Mutating a helical minibinder against the exodeoxyribonuclease 7 small subunit

The target was the small subunit of exodeoxyribonuclease 7 from Alphaproteobacteria, part of an enzyme that degrades single-stranded DNA. Its binding site lay mainly along helices, where hydrophobic side chains sat among charged ones.

Target sequence: MTKPETSPLPENFEQAMGELETIVRQLESGQDSLENSISLYERGIQLKKYCENQLEDAQMKIEKLTFDALGAPAKSETLK

Starting minibinder, 71 residues: SPSIRERFEEILREHEERLREAGGDPEARAAVRREEFREKLRLLPENPDVSPREAVRLLRRLRDLYREIIR

Computed backbone of the complex, before any changes:
Amino acid sequence: MTKPETSPLPENFEQAMGELETIVRQLESGQDSLENSISLYERGIQLKKYCENQLEDAQMKIEKLTFDALGAPAKSETLK
Amino acid sequence: SPSIRERFEEILREHEERLREAGGDPEARAAVRREEFREKLRLLPENPDVSPREAVRLLRRLRDLYREIIR
């Protein structure tokens, strides 16, 4: 049989944030299963990294759009 | 080392001054917010020890700032 499946990556930033908030609440509840707490913490780190990557991608898009607005060739099309 | 929360607050204060100087100019304000976003986002990978609760708070603040930038 295959090894246990790793947790799937979130579909988007908002889903990741929602799951991360749930994990925080579970960890703060003081649930006493050690194995569960370790798994939740590791998932939280994975989700944090996913969100960071998404925000870095967003930053790159913002920088590209700013460059295009300031340094891109002027629109040469004349309607009149 | 200084807490990431203290660094976030410092960055916010510095950029609030720049926002006041930009006044009502939308492009100048957007430029200030983009720089704020860049500086705050850089702090997350530099501070891998952040607790899950703090990470949620910081990520949410960054998301809200991003939404303001692209509005």
């Amino acid at each position: 049989m295959t090894k246990p499946e790793t947790s799937p990556l979130p579909e988007n930033f908002e889903q990741a944030m929602g799951e991360l908030e749930t994990i925080v609440r579970q960890l703060e509840s003081g649930q006493d299963s050690l194995e569960n707490s370790i798994s939740l913490y590791e998932r939280g780190i994975q989700l944090k990294k996913y969100c960071e990557n998404q925000l870095e991608d967003a930053q790159m898009k913002i920088e590209k759009l700013t460059f295009d607005a300031l340094g891109a060739p002027a629109k040469s099309e004349t309607l009149k | 080392s200084p807490s990431i929360r203290e660094r976030f607050e410092e960055i916010l204060r510095e950029h609030e001054e720049r926002l006041r100087e930009a006044g009502g100019d939308p492009e100048a304000r957007a430029a200030v917010r983009r720089e704020e976003f860049r500086e705050k986002l850089r702090l997350l990978p530099e501070n891998p020890d952040v607790s899950p609760r703090e990470a949620v708070r910081l990520l949410r603040r960054l998301r809200d700032l991003y939404r303001e930038i692209i509005r």

All structures and effects on binding described here were computed, and none was measured. Each step mutated the parent sequence, meaning the best design up to that point.

The first step, R34M+L62R, was predicted to destabilize the complex severely. In binder helix 2, R34 had rested against target I62 and hydrogen-bonded to T66, while L62 in helix 3 had touched target L55. The variant could not be placed reliably. Methionine cannot replace arginine's hydrogen bond, and a charge suits a leucine neighbor poorly, so either mutation could have been responsible.

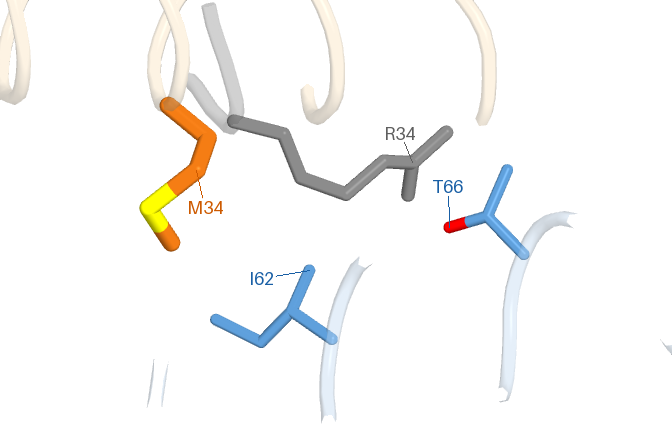
R34M overlaid on the parent pose near target I62 and T66, with the old side chain gray, the new one orange and target residues blue. In every panel, a dashed line is a polar contact in that particular model; the text goes by what most predictions agree on, which may be fewer bonds.

With A55Y+V56R, predicted affinity was far lower, and the binding position became uncertain. These small helix 3 residues had lain against the target, A55 at K48 and V56 at L20 and E21. Larger replacements may have crowded the interface.

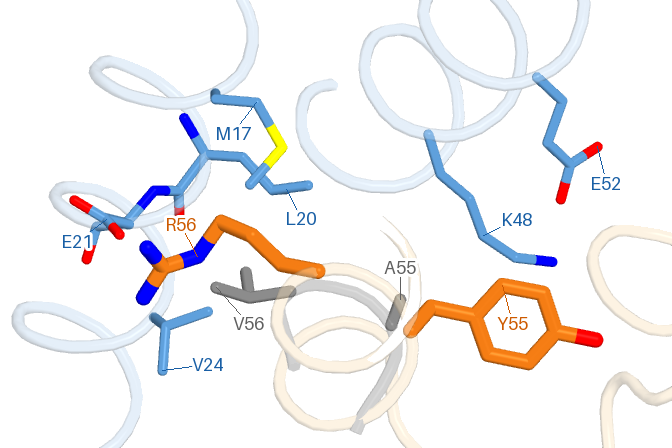
A55Y+V56R overlaid on the parent pose, with target M17, L20, E21, V24, K48 and E52.

F37M+L41V+P45I, all in helix 2, was expected to hurt greatly. Binder F37 had covered target L55 and Q59, and binder L41 had met L55 and E56, whereas P45 had no lasting partner. No dependable arrangement emerged. Reshaping both residues over target L55 may have spoiled their fit.

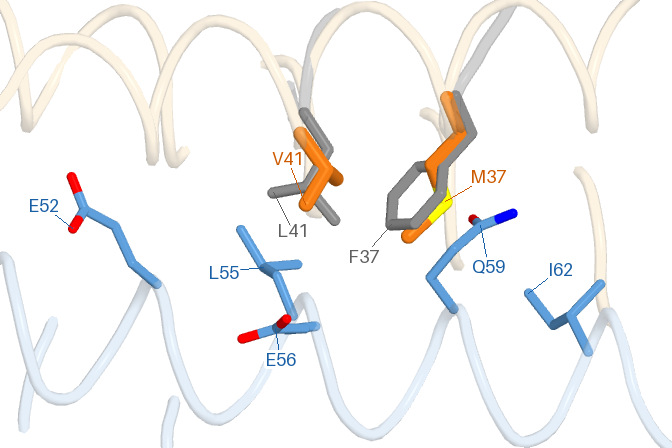
F37M+L41V beside target E52, L55, E56, Q59 and I62.

R63N+I70M, in helix 3, was predicted to stabilize the complex. Binder N63 kept the arginine's contact with target F13 but lost its salt bridge to E14. M70 reached target L65, which isoleucine had not consistently done, and binder V56 and R60 both gained contact with target M17. The added packing may have outweighed the lost bridge, although neither mutation was tested alone. This variant became the parent sequence.

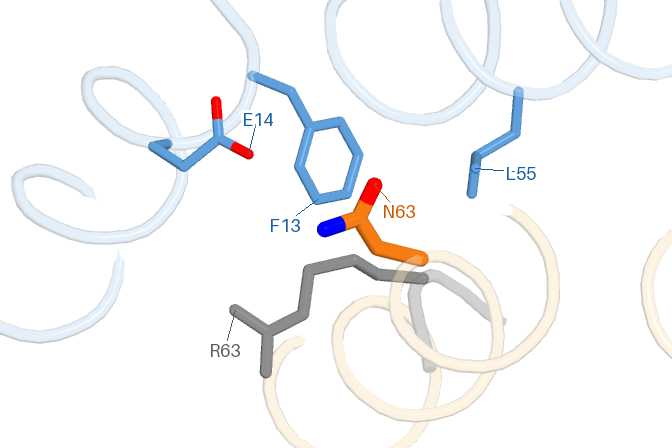
R63N beside target F13, E14 and L55.

Predicted affinity fell sharply with V56Y+L62A. Binder V56 had nestled among target M17, L20 and E21, and binder L62 had met target L55. The variant had no convincing placement, perhaps because tyrosine overfilled one site, alanine left a gap at the other, or both.

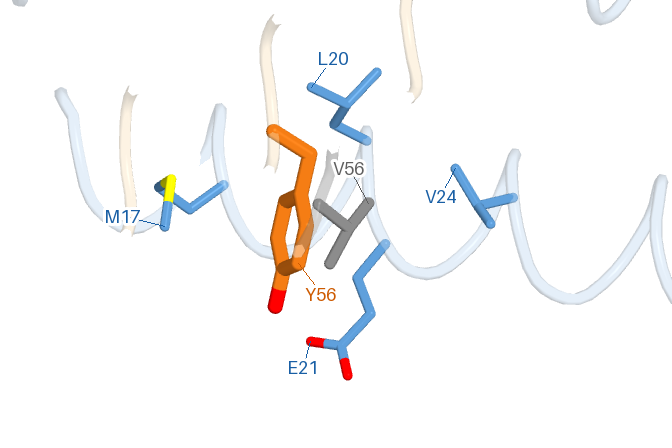
V56Y beside target M17, L20, E21 and V24.

P52L, near the start of helix 3, was expected to help. Proline had only grazed target V24 and Y41, whereas leucine lay against target Y41, G44, I45 and K48. Binder V56 lost its contact with target M17, but the longer hydrophobic side chain at 52 probably filled underused space, helped by the absence of a side chain on the target's glycine. P52L was carried into the parent sequence.

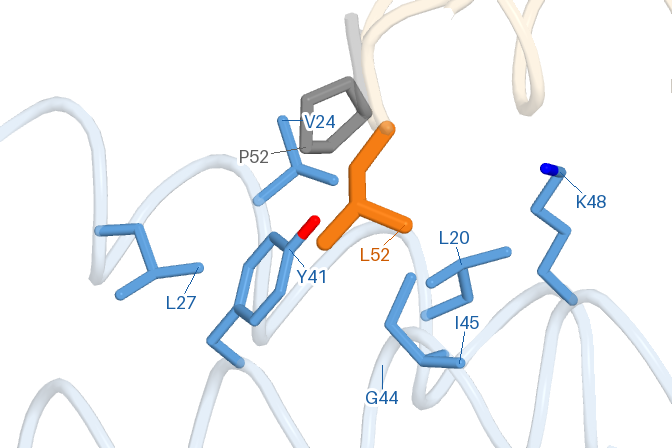
P52L among target L20, V24, L27, Y41, G44, I45 and K48.

F37Y+R53Y+R67D was predicted to destabilize the complex greatly, leaving its geometry unresolved. Binder F37 had contacted target L55, Q59 and I62, while R53 had touched target V24 and formed a salt bridge with E28, and R67 another with E14. The mutations removed both positive charges, put an acid near E14 and added a hydroxyl to a largely hydrophobic contact. Any of these could have contributed.

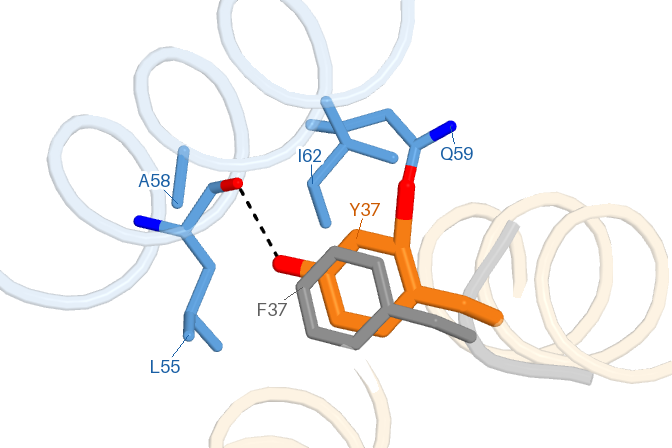
F37Y beside target L55, A58, Q59 and I62.

For L41N+Y66L, predicted affinity was much lower. Binder L41 had spanned target L55, E56 and Q59, and the ring of binder Y66 had lain over target A58 and I62. The variant found no reliable position, plausibly because a polar amide and a smaller side chain covered these surfaces less well.

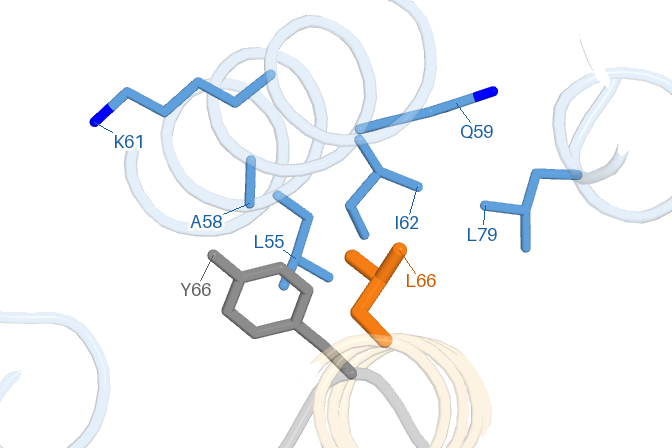
Y66L with target L55, A58, Q59, K61, I62 and L79.

P48Q, in the loop between helices 2 and 3, was expected to hurt badly. Proline had only brushed target K48, and glutamine made no persistent contact, while binder V56 regained target M17. These small differences did not explain the result.

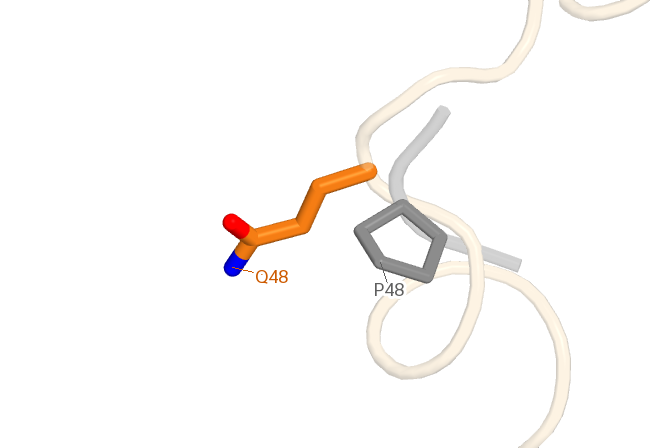
P48Q, with no target residue near enough to be drawn.

At the same position, P48F was predicted to destabilize the complex strongly, and no trustworthy pose remained. Since polar and aromatic replacements both fared poorly despite proline's marginal contact with target K48, its rigid backbone may have been holding the loop in shape.

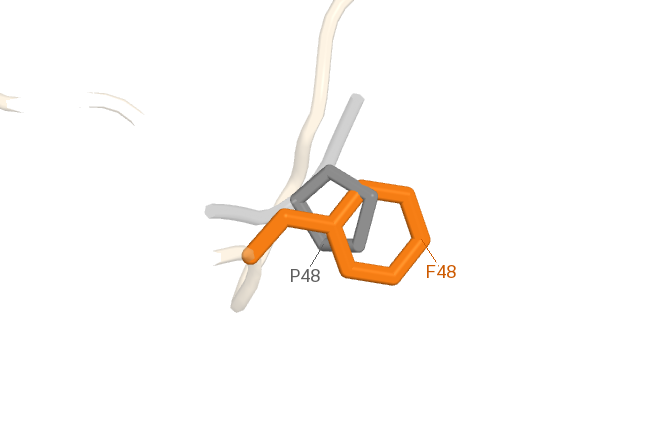
P48F, with no target residue within drawing range.

L41Q alone gave far lower predicted affinity. The leucine's contacts with target L55, E56 and Q59 disappeared, and glutamine established nothing lasting in their place. This step isolated binder position 41 and suggested that it needed a hydrophobic side chain.

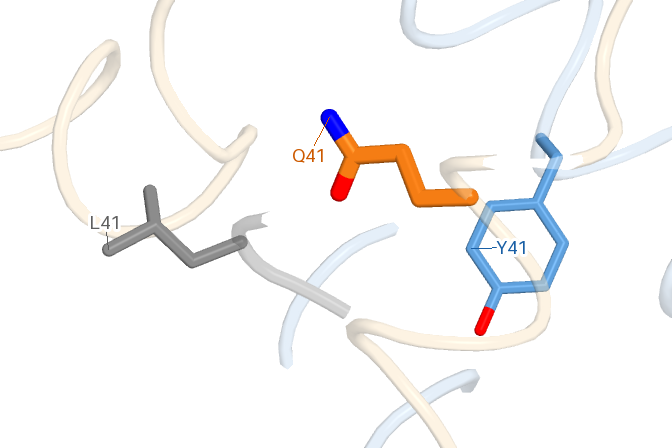
L41Q near target Y41, with the previous binder overlaid on the new pose.

K40Q+P45V+N63R was predicted to stabilize the complex. Binder position 40 had no regular partner before or after, but V45 gained contact with target E56. Binder N63, which in the parent touched target F13 and hydrogen-bonded to E14, gave way to an arginine that kept F13, reached L9 and restored the salt bridge. Binder L52 lost target K48. The credit could not be divided, but the result cautioned against attributing the earlier gain to R63N. All three mutations entered the parent sequence.

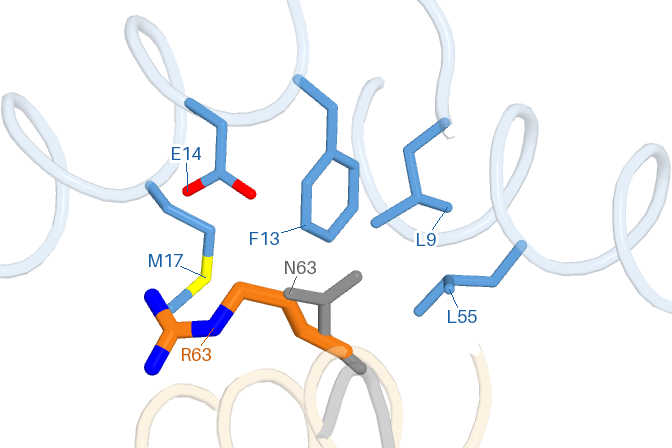
N63R with target L9, F13, E14, M17 and L55.

With F37L, predicted affinity was lower. The phenylalanine had spread across target L55, Q59 and I62, but leucine merely skimmed I62. Binder R38 gained target Q59 and V45 gained E52, while M70 lost L65. Hydrophobicity alone seemed insufficient here, and the ring's size and shape probably mattered.

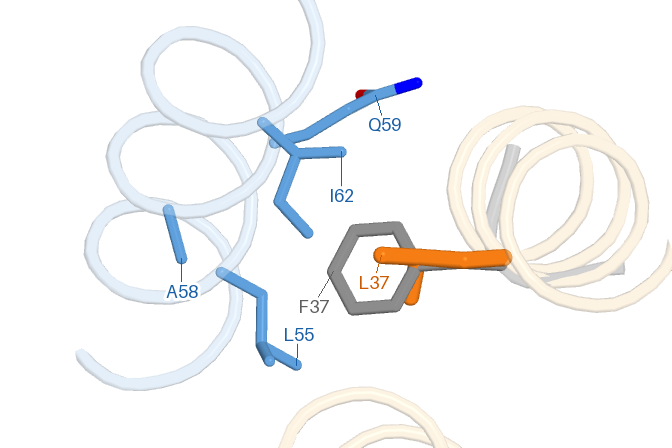
F37L beside target L55, A58, Q59 and I62.

V56I was expected to leave binding essentially unchanged. Valine had touched target L20, and isoleucine added E21 and V24, with binder L52 also reaching V24. The site apparently tolerated a little more bulk without rewarding it, and the parent sequence kept valine.

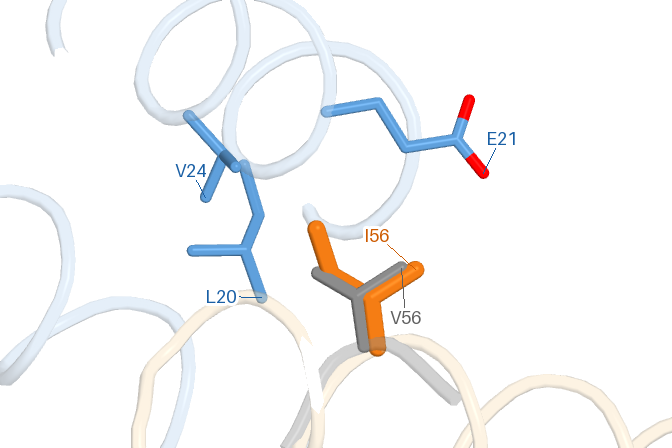
V56I beside target L20, E21 and V24.

L41A+R53W was predicted to destabilize the complex substantially. Alanine retained only a glancing contact with target Q59, giving up L55 and E56. Tryptophan lay against target V24 and E28 but could not replace the arginine's salt bridge to E28. Binder L59 gained target F13, yet F37 lost L55 and R63 lost its bridge to E14. The outcome agreed with the earlier losses at binder L41, although R53W may have shared the cost.

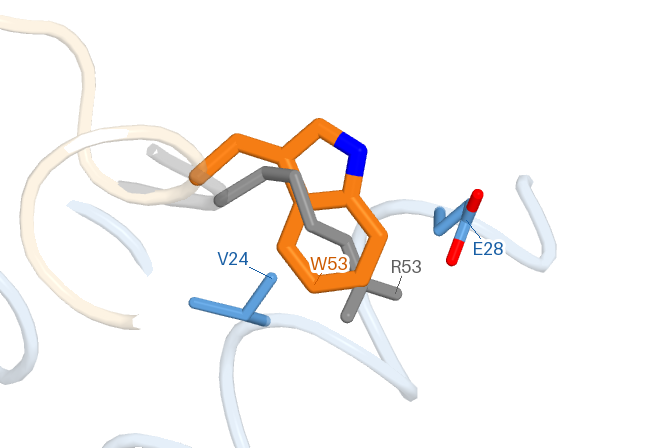
R53W beside target V24 and E28.

R34N+V50D+L59F was expected to hurt. Binder N34 stayed against target I62 but lost the hydrogen bond to T66, and loop position 50 remained at the fringe of target K48. Where binder L59 had met target M17 and C51, phenylalanine also reached F13, L20, K48, E52 and L55, and binder L52 gained target L20 and K48. Crowding, the missing hydrogen bond or the new loop charge may have offset this broader contact.

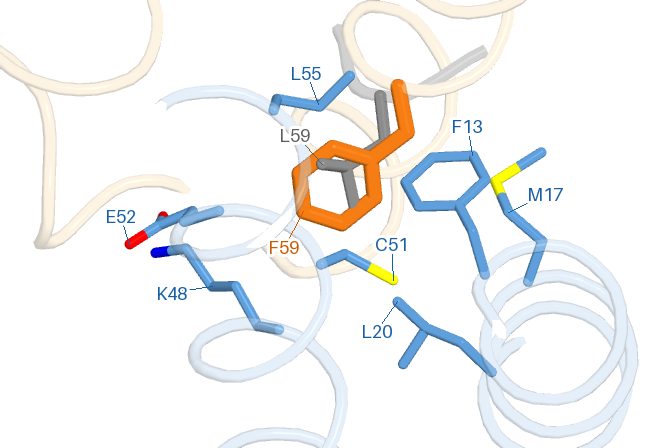
L59F among target F13, M17, L20, K48, C51, E52 and L55.

The best design overall was therefore the parent sequence established by K40Q+P45V+N63R. It differed from the start by K40Q+P45V+P52L+I70M, had a confidently modelled interface, and its predicted affinity was much higher.

Final sequence: SPSIRERFEEILREHEERLREAGGDPEARAAVRREEFREQLRLLVENPDVSLREAVRLLRRLRDLYREIMR

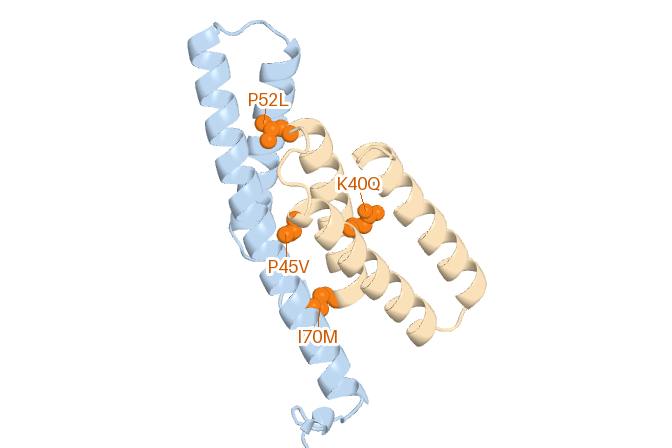
The final complex, with the target pale blue, the binder pale orange and side chains that differ from the start as orange spheres.

For this target, the predictions favored hydrophobic packing flanked by positive charges. The clearest preferences were binder F37 and L41 over the target surface around L55 and Q59, L52 against target Y41 and G44, and proline at binder loop position 48. Valine or isoleucine suited binder position 56, beside target L20.

With less direct support from combined mutations, the predictions also favored a small A55, leucines at binder 59 and 62, aromatic Y66 over target A58 and I62, M70 against target L65, and V45 near target E56. Binder R53, R60, R63 and R67 paired with the target's E28, E21 and E14, and R34 hydrogen-bonded to target T66. The changes to avoid were polar or smaller residues at binder 41, loss of the ring at 37, replacement of P48 and probably much larger side chains at 56. Additional contacts alone did not ensure higher predicted affinity.